This site on the ribonuclease P protein component from Gemmataceae poses a problem of mixed chemistry. Lysines and arginines lie among serine hydroxyls, aromatic rings and aliphatic side chains, so a binder has to cover nonpolar surface without stranding the polar groups beside it.

The target sequence: MDPTRDDRRPLPFPQTLRLKAPAQFQAVYDRKKSVSDERLIVYAGENGLPHARLGVSVSRKVGGAVLRNWYKRLFREAFRLSQHDLPAGVDLIMIPRPGPEPTVVQLQASLVKLAAQAAKRLAAPPRGPAPSPAPPPAPAEARP

The starting design, a 64-residue minibinder with three helices: DEDDDIVEIAANYAEFLLENYPDITKAEFSRRASDHIADYAGGDAKKASKFESVYSSVWREFRQ

A model of the two together, with the target as the first chain:
Amino acid sequence: MDPTRDDRRPLPFPQTLRLKAPAQFQAVYDRKKSVSDERLIVYAGENGLPHARLGVSVSRKVGGAVLRNWYKRLFREAFRLSQHDLPAGVDLIMIPRPGPEPTVVQLQASLVKLAAQAAKRLAAPPRGPAPSPAPPPAPAEARP
Amino acid sequence: DEDDDIVEIAANYAEFLLENYPDITKAEFSRRASDHIADYAGGDAKKASKFESVYSSVWREFRQ
């Protein structure tokens, strides 16, 4: 039940949506902005484009080549299916966390959430303690 | 869980270096890997030690 792919927003995965060159990965790693949930770690860096791009990194510590290639295919599929729900202007590196093998739907949910979080951190000026709420204090407020 | 993120962050960056710089020396590898995680480790000696353990493991694995 996916007739809308034919008429509305196609979900291709061209090379323009991929990080391929080592320098592209390096730029994202150098930005040092990562966010995570129970399934993924996502690095993000600015790219200046009207869309997101994906790099996939699956360590040998995850397992053998067959399992690593399976993760890479799942990650690419989750990105492909989510591409119109991701923030523009960011390059993303997806890294799996240890745990149960995820489904594509779970990875989509994680990716959309984490990419939005990472994009906000990239765009925001230093937010420091100003939005760090102590709840409204009891009658006397003291900060030692 | 944060410690698990350290392992995955370090392993993935270390493997990236070794895949893309096959002639890298151990000294240069260690220096680049440490520079990558410096802000993430935040001066925490336990985190730094864990990163170093992961780097050594990756280096050894690629040399096999």

All structures and binding outcomes here are a model's predictions, computed rather than measured. Mutations are always in the binder, and target residues are labelled as such.

## Step 1: Positions 12, 39 and 62

If I had to sum up the prediction for N12->T/D39->E/F62->L in a word, it'd be worse. In helix 1, N12 hydrogen-bonds to target S57 and the backbone of target S59, whereas threonine fills the spot without those bonds. E15 also loses its bond to target S59. E39 settles against target K32, and L62 keeps the contact with target R60. The lost hydrogen bonds are a plausible cause, though no mutation is isolated.

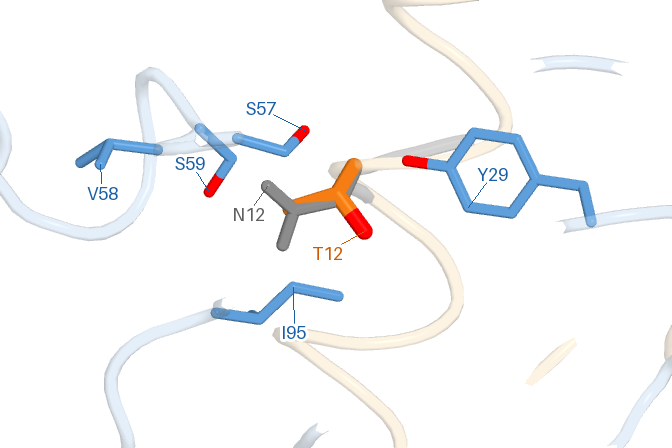
N12->T near target S57 and S59, with the old side chain gray, the new one orange and target residues blue. In every panel, a dashed line is a polar contact in that particular model; the discussion ignores those that don't recur across predictions.

## Step 2: Positions 5, 12 and 38

Per the model, binding after D5->S/N12->H/A38->S, relative to the running best, moves downward. D5 in helix 1 hydrogen-bonds to target S36 and forms a salt bridge with target R97, while serine hardly reaches either. H12 lies against the target but makes none of asparagine's hydrogen bonds, and S38 only grazes target K32. The losses at either 5 or 12 could be responsible.

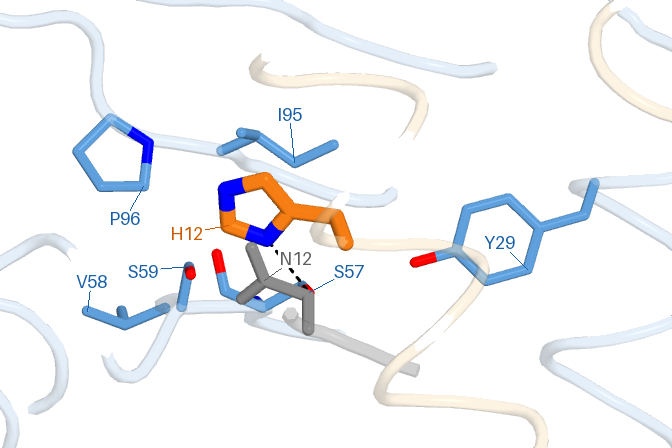
N12->H among target S57, V58, S59 and I95.

## Step 3: Positions 7, 15 and 17

V7->A/E15->Q/L17->I is likely a large setback for predicted binding. The model cannot place this variant reliably, so only the old contacts offer clues. V7 and L17 are marginal to the interface, but E15 hydrogen-bonds to target S59 and the backbone of target R60. Removing its charge beside a basic stretch of the target is the natural suspect.

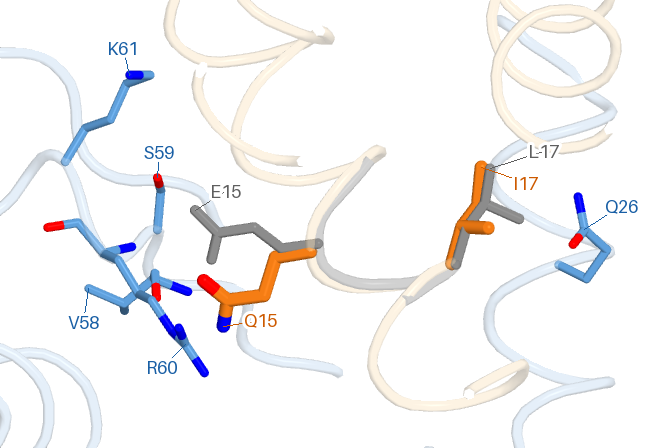
E15->Q and L17->I, laid onto the earlier design's pose, with target Q26, S59 and R60.

## Step 4: Positions 5, 15 and 36

In brief, the forecast for D5->E/E15->Y/H36->D is far worse, and no dependable complex emerges. Tyrosine replaces the E15 carboxylate with a bulky neutral ring. In helix 2, aspartate removes a histidine that rests on target Y29 and hydrogen-bonds to target Y43. Either change could be costly, as could lengthening the acid beside target R97.

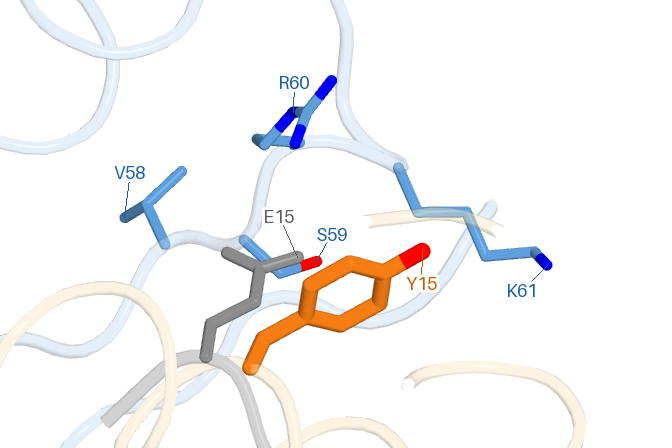
E15->Y beside target S59, R60 and K61.

## Step 5: Positions 8, 35 and 36

With E8->N/D35->E/H36->Y, modelled binding falls below the running best. Position 8 shifts from target P98 to target I41, which binder I9 stops touching. The backbone at position 35 loses its hydrogen bond to target K32, and Y36 bonds to the backbone of target Y29 instead of to target Y43. The cost may be spread over these rearrangements.

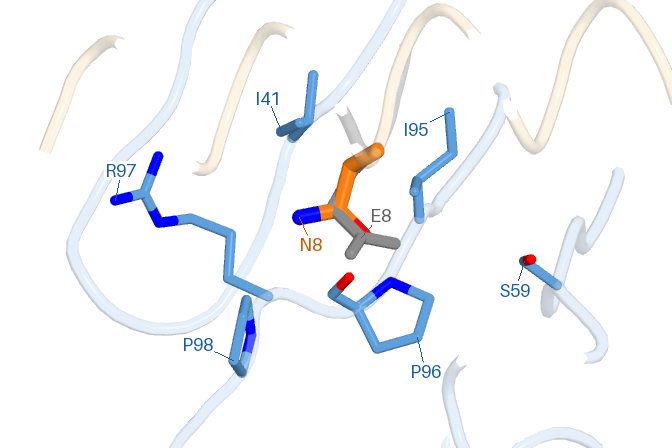
E8->N with target I41, R97 and P98.

## Step 6: Positions 5 and 16

D5->Q/F16->L is predicted to be a major setback, leaving the binder's placement uncertain. F16, on helix 1, nestles among target P22, F25, Q26 and Y29, and leucine probably cannot cover that patch as a flat ring does. Glutamine also removes the charge that pairs with target R97, so the effects cannot be separated here.

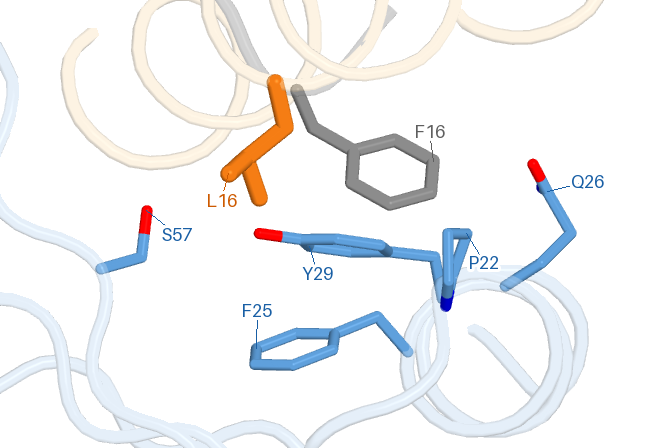
F16->L, laid onto the earlier design's pose, facing target P22, F25, Q26 and Y29.

## Step 7: Positions 5 and 8

My one word for the computed result of D5->I/E8->M is better, and both mutations enter the running best. I5 gives up aspartate's polar bonds but still leans on target R97, whose salt bridge passes to binder D4. M8 lies against target P98, as glutamate did. Nonpolar side chains plausibly suit the proline ring and arginine stem, while a neighbouring acid looks after the charge.

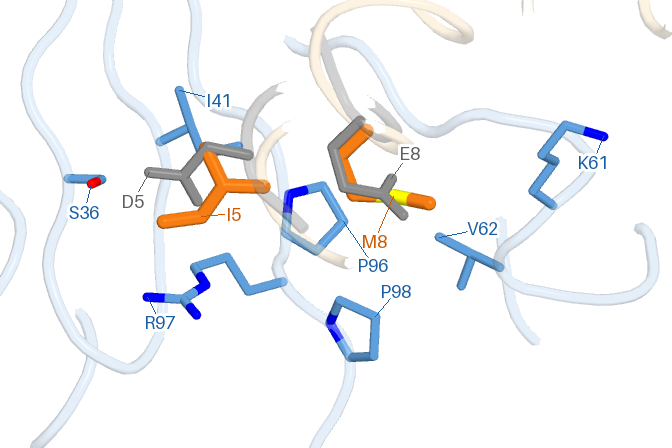
E8->M and D5->I near target I41, P96, R97 and P98.

## Step 8: Positions 3, 12 and 40

Per the model, D3->L/N12->S/Y40->Q moves binding neither up nor down to speak of, so the running best stands. S12 keeps the hydrogen bond to target S57 and gains one to target Y29 in place of the bond to target S59. Q40 largely withdraws from target S34 and Y43, which tyrosine contacted, and position 3 stays outside the interface. Gains and losses may cancel, or may all be small.

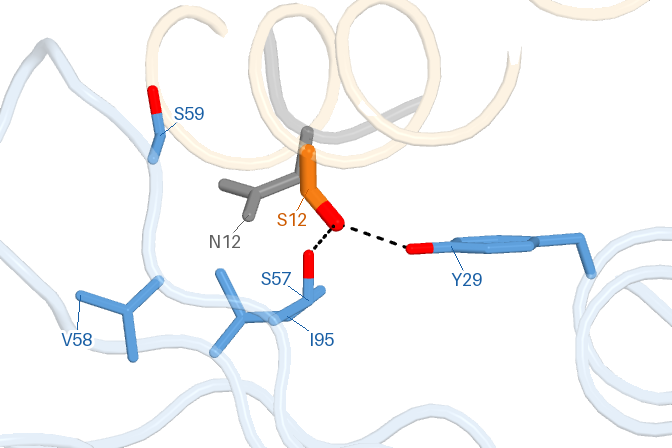
N12->S with target Y29, S57 and I95.

## Step 9: Positions 1, 12 and 32

D1->E/N12->F/R32->F is likely a severe setback, going by the model. F12 reaches target V62 and P96 but cannot hydrogen-bond to the target serines. Position 1 loses its backbone bond to target R97, D4 loses its salt bridge there, and F32 meets target P136. As with threonine and histidine, nonpolar contact at 12 seems a poor substitute for bonding to target S57.

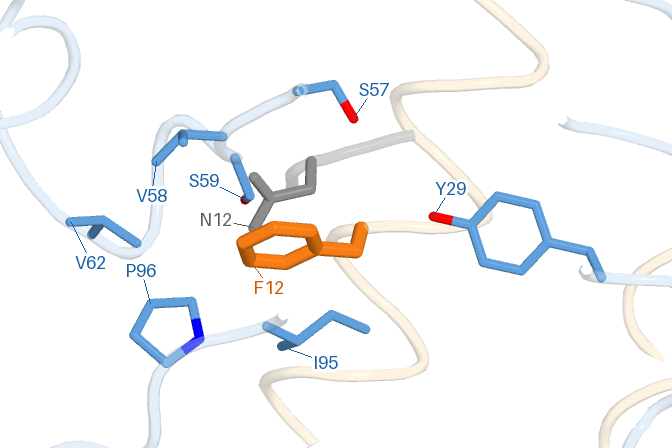
N12->F among target S57, S59, V62, I95 and P96.

## Step 10: Positions 4, 16 and 40

Summed up, the prediction for D4->N/F16->Y/Y40->K is far worse. N4 cannot form the salt bridge with target R97. Y16 adds hydrogen bonds to target Q26 and the backbone of target P22 but loses the nonpolar contact with that proline. K40 bonds to target S34 and the backbone of target K32. The lost charge or a hydroxyl intruding on the aromatic patch may outweigh these new bonds.

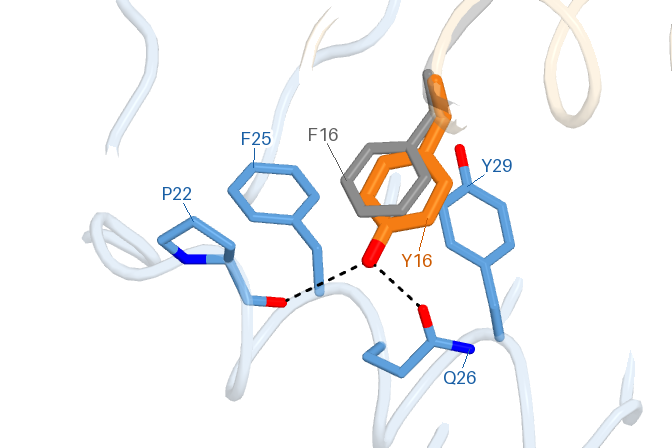
F16->Y, with the old binder laid onto the new pose, beside target P22, F25, Q26 and Y29.

## Step 11: Positions 4, 13 and 15

After D4->N/Y13->F/E15->R, computed binding drops far below the running best, with no trustworthy bound structure. The mutations remove the acid paired with target R97 and the hydroxyl bonded to target Q26, and put a positive charge near target R60 and K61. Repulsion is plausible, although the simpler thread linking this to steps 3 and 4 is the missing E15 carboxylate.

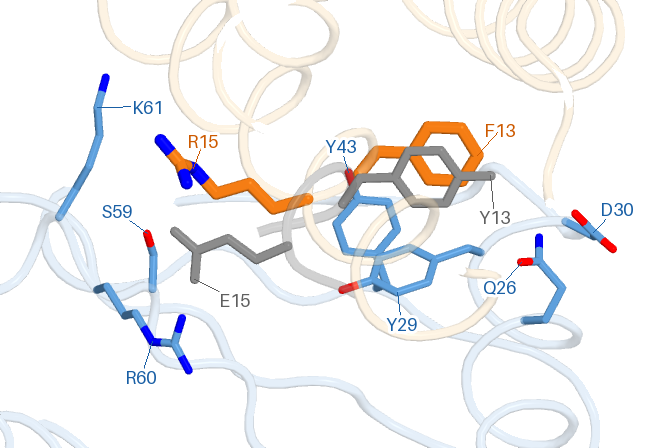
E15->R and Y13->F with target Q26, Y29, R60 and K61.

## Step 12: Positions 4 and 12

D4->E/N12->S is likely a wash for predicted binding, and is not carried forward. E4 preserves the salt bridge with target R97 and the contact with target P98. S12 again bonds to target Y29 and S57. Each new side chain appears to do roughly the job of the old one.

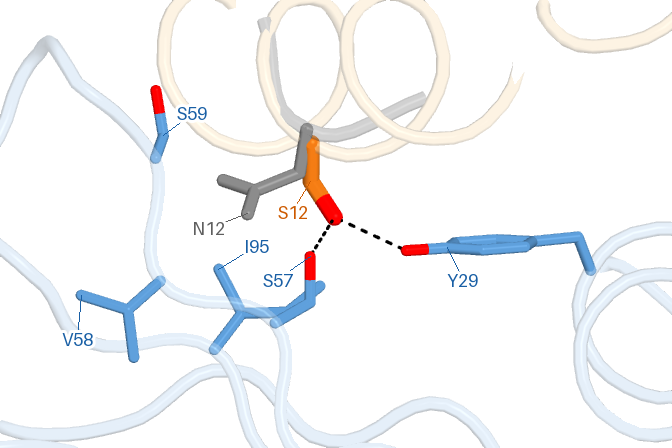
N12->S near target Y29, S57 and S59.

## Step 13: Positions 12, 39 and 40

In a word, the modelled outcome of N12->S/D39->E/Y40->K is better, and this becomes the running best. S12 bonds as before, while E39 reaches target K32, which aspartate only brushed. K40 trades tyrosine's hydrogen bond to target Y43 for bonds to target S34 and the backbone of target K32, still lying along the target Y43 ring.

Since the earlier S12 variants are neutral, the helix 2 pair probably contributes, perhaps through longer, flexible reach. Each also appears in a losing combination, in steps 1 and 10, so neither guarantees a gain.

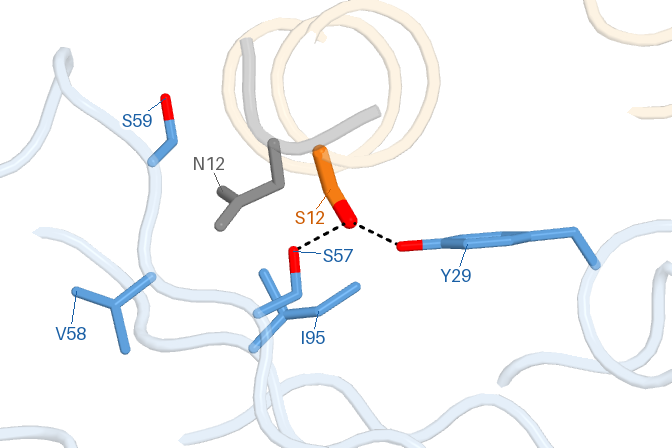
N12->S alongside target Y29, S57, V58 and I95.

## Step 14: Positions 4, 5 and 40

Per the model, D4->E/I5->E/K40->Q sends binding sharply downward. E5 bonds to target S36 and takes over the salt bridge with target R97 from position 4. Q40 bonds to target Y43 but drops lysine's links to target K32 and S34, and S12 loses its bonds to target Y29 and S57. Restoring an acid at 5 apparently cannot offset these wider losses, and may contribute to them.

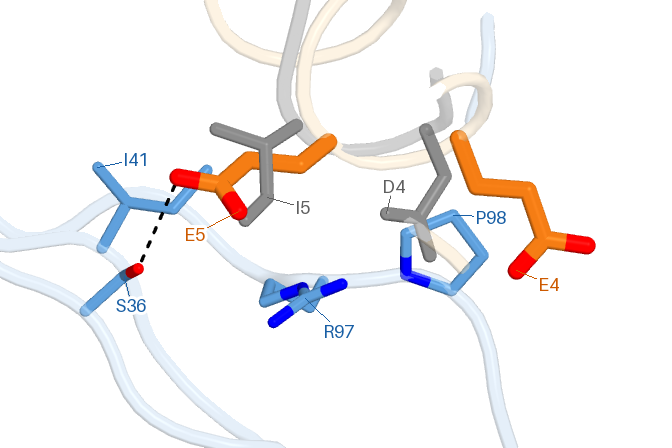
I5->E and D4->E beside target S36, I41, R97 and P98.

## Step 15: Positions 31, 36 and 57

R31->M/H36->Q/S57->E is likely an improvement in predicted binding, and all three mutations are kept. In helix 3, E57 turns a hydrogen bond with target K61 into a salt bridge. Q36 leaves target Y43 to bond with the backbone of target Y29 and rest against target K32, while M31 just skims target P135. A more negative binder may suit this basic surface. The backbone bond alone seems insufficient, since Y36 makes it too in step 5.

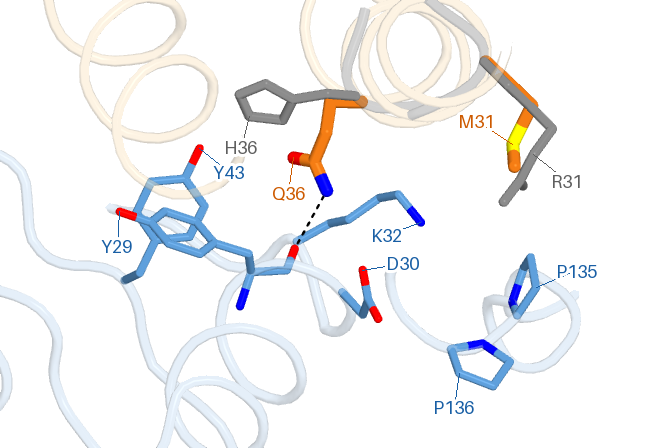
H36->Q and R31->M with target Y29, K32, Y43 and P135.

## Step 16: Positions 17, 23 and 39

If L17->V/D23->R/E39->F gets one word from the model, it is worse. F39 spreads over target K32, K33 and Y43, but removes an acid next to those lysines. Neither V17 nor R23 holds a contact with the target. S12 loses its bonds to target Y29 and S57, for reasons the local contacts do not explain. That loss or the more positive net charge could matter.

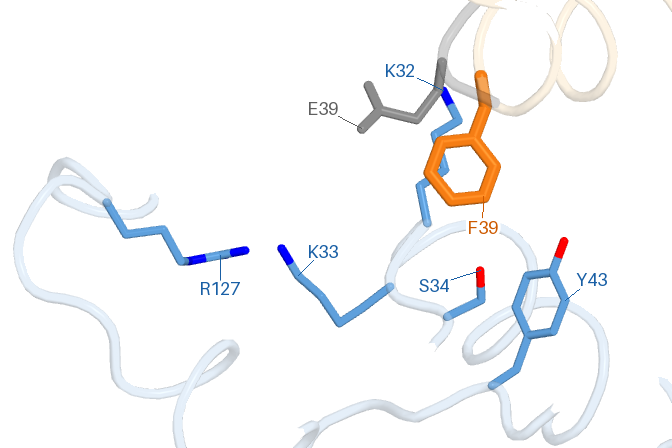
E39->F next to target K32, K33, S34 and Y43.

## Step 17: Positions 16 and 20

Expected binding after F16->M/N20->Q moves downward from the running best. Of the patch that phenylalanine covers, methionine retains only target Y29, and S12 again loses its hydrogen bonds. Q20 touches target P22 just as asparagine does, which points to the missing ring as the likelier cause.

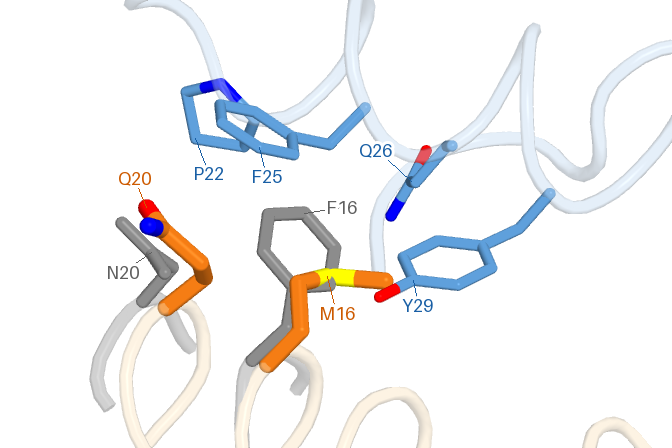
F16->M and N20->Q facing target P22, F25, Q26 and Y29.

## What the target wants

The best design overall comes from step 15 and is predicted to bind far better than the start. It carries D5->I/E8->M/N12->S/R31->M/H36->Q/D39->E/Y40->K/S57->E.

Its sequence: DEDDIIVMIAASYAEFLLENYPDITKAEFSMRASDQIAEKAGGDAKKASKFESVYSEVWREFRQ

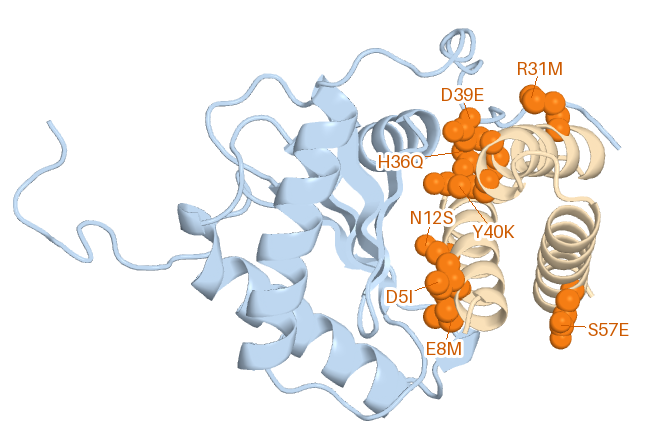
The whole final complex, with the target pale blue, the binder pale orange and side chains that differ from the start as orange spheres.

The predictions favor an interface built on helix 1, with phenylalanine at 16 against target P22, F25, Q26 and Y29, and glutamate at 15 bonded to target S59 and the backbone of target R60. Position 12 does best with serine or asparagine, small polar residues that bond to target S57. Nonpolar I5, M8 and I9 cover the surface around target I41 and I95 to P98, while Y13 bonds to target Q26.

On helix 2, the model prefers long polar side chains, Q36, E39 and K40, around target Y29, K32, S34 and Y43. Acids meet the basic rim, with binder E19 at target R60 and binder E57 and E61 at target K61. The salt bridge from D4 to target R97 is absent from the final model, so it appears dispensable.

The predictions disfavor replacing E15, swapping F16 even for leucine, methionine or tyrosine, and putting a branched or ring-bearing side chain at 12. They also disfavor combinations that disturb the bond from position 12 to target S57 at a distance. Because every step changes several residues, these preferences are inferences from recurring patterns.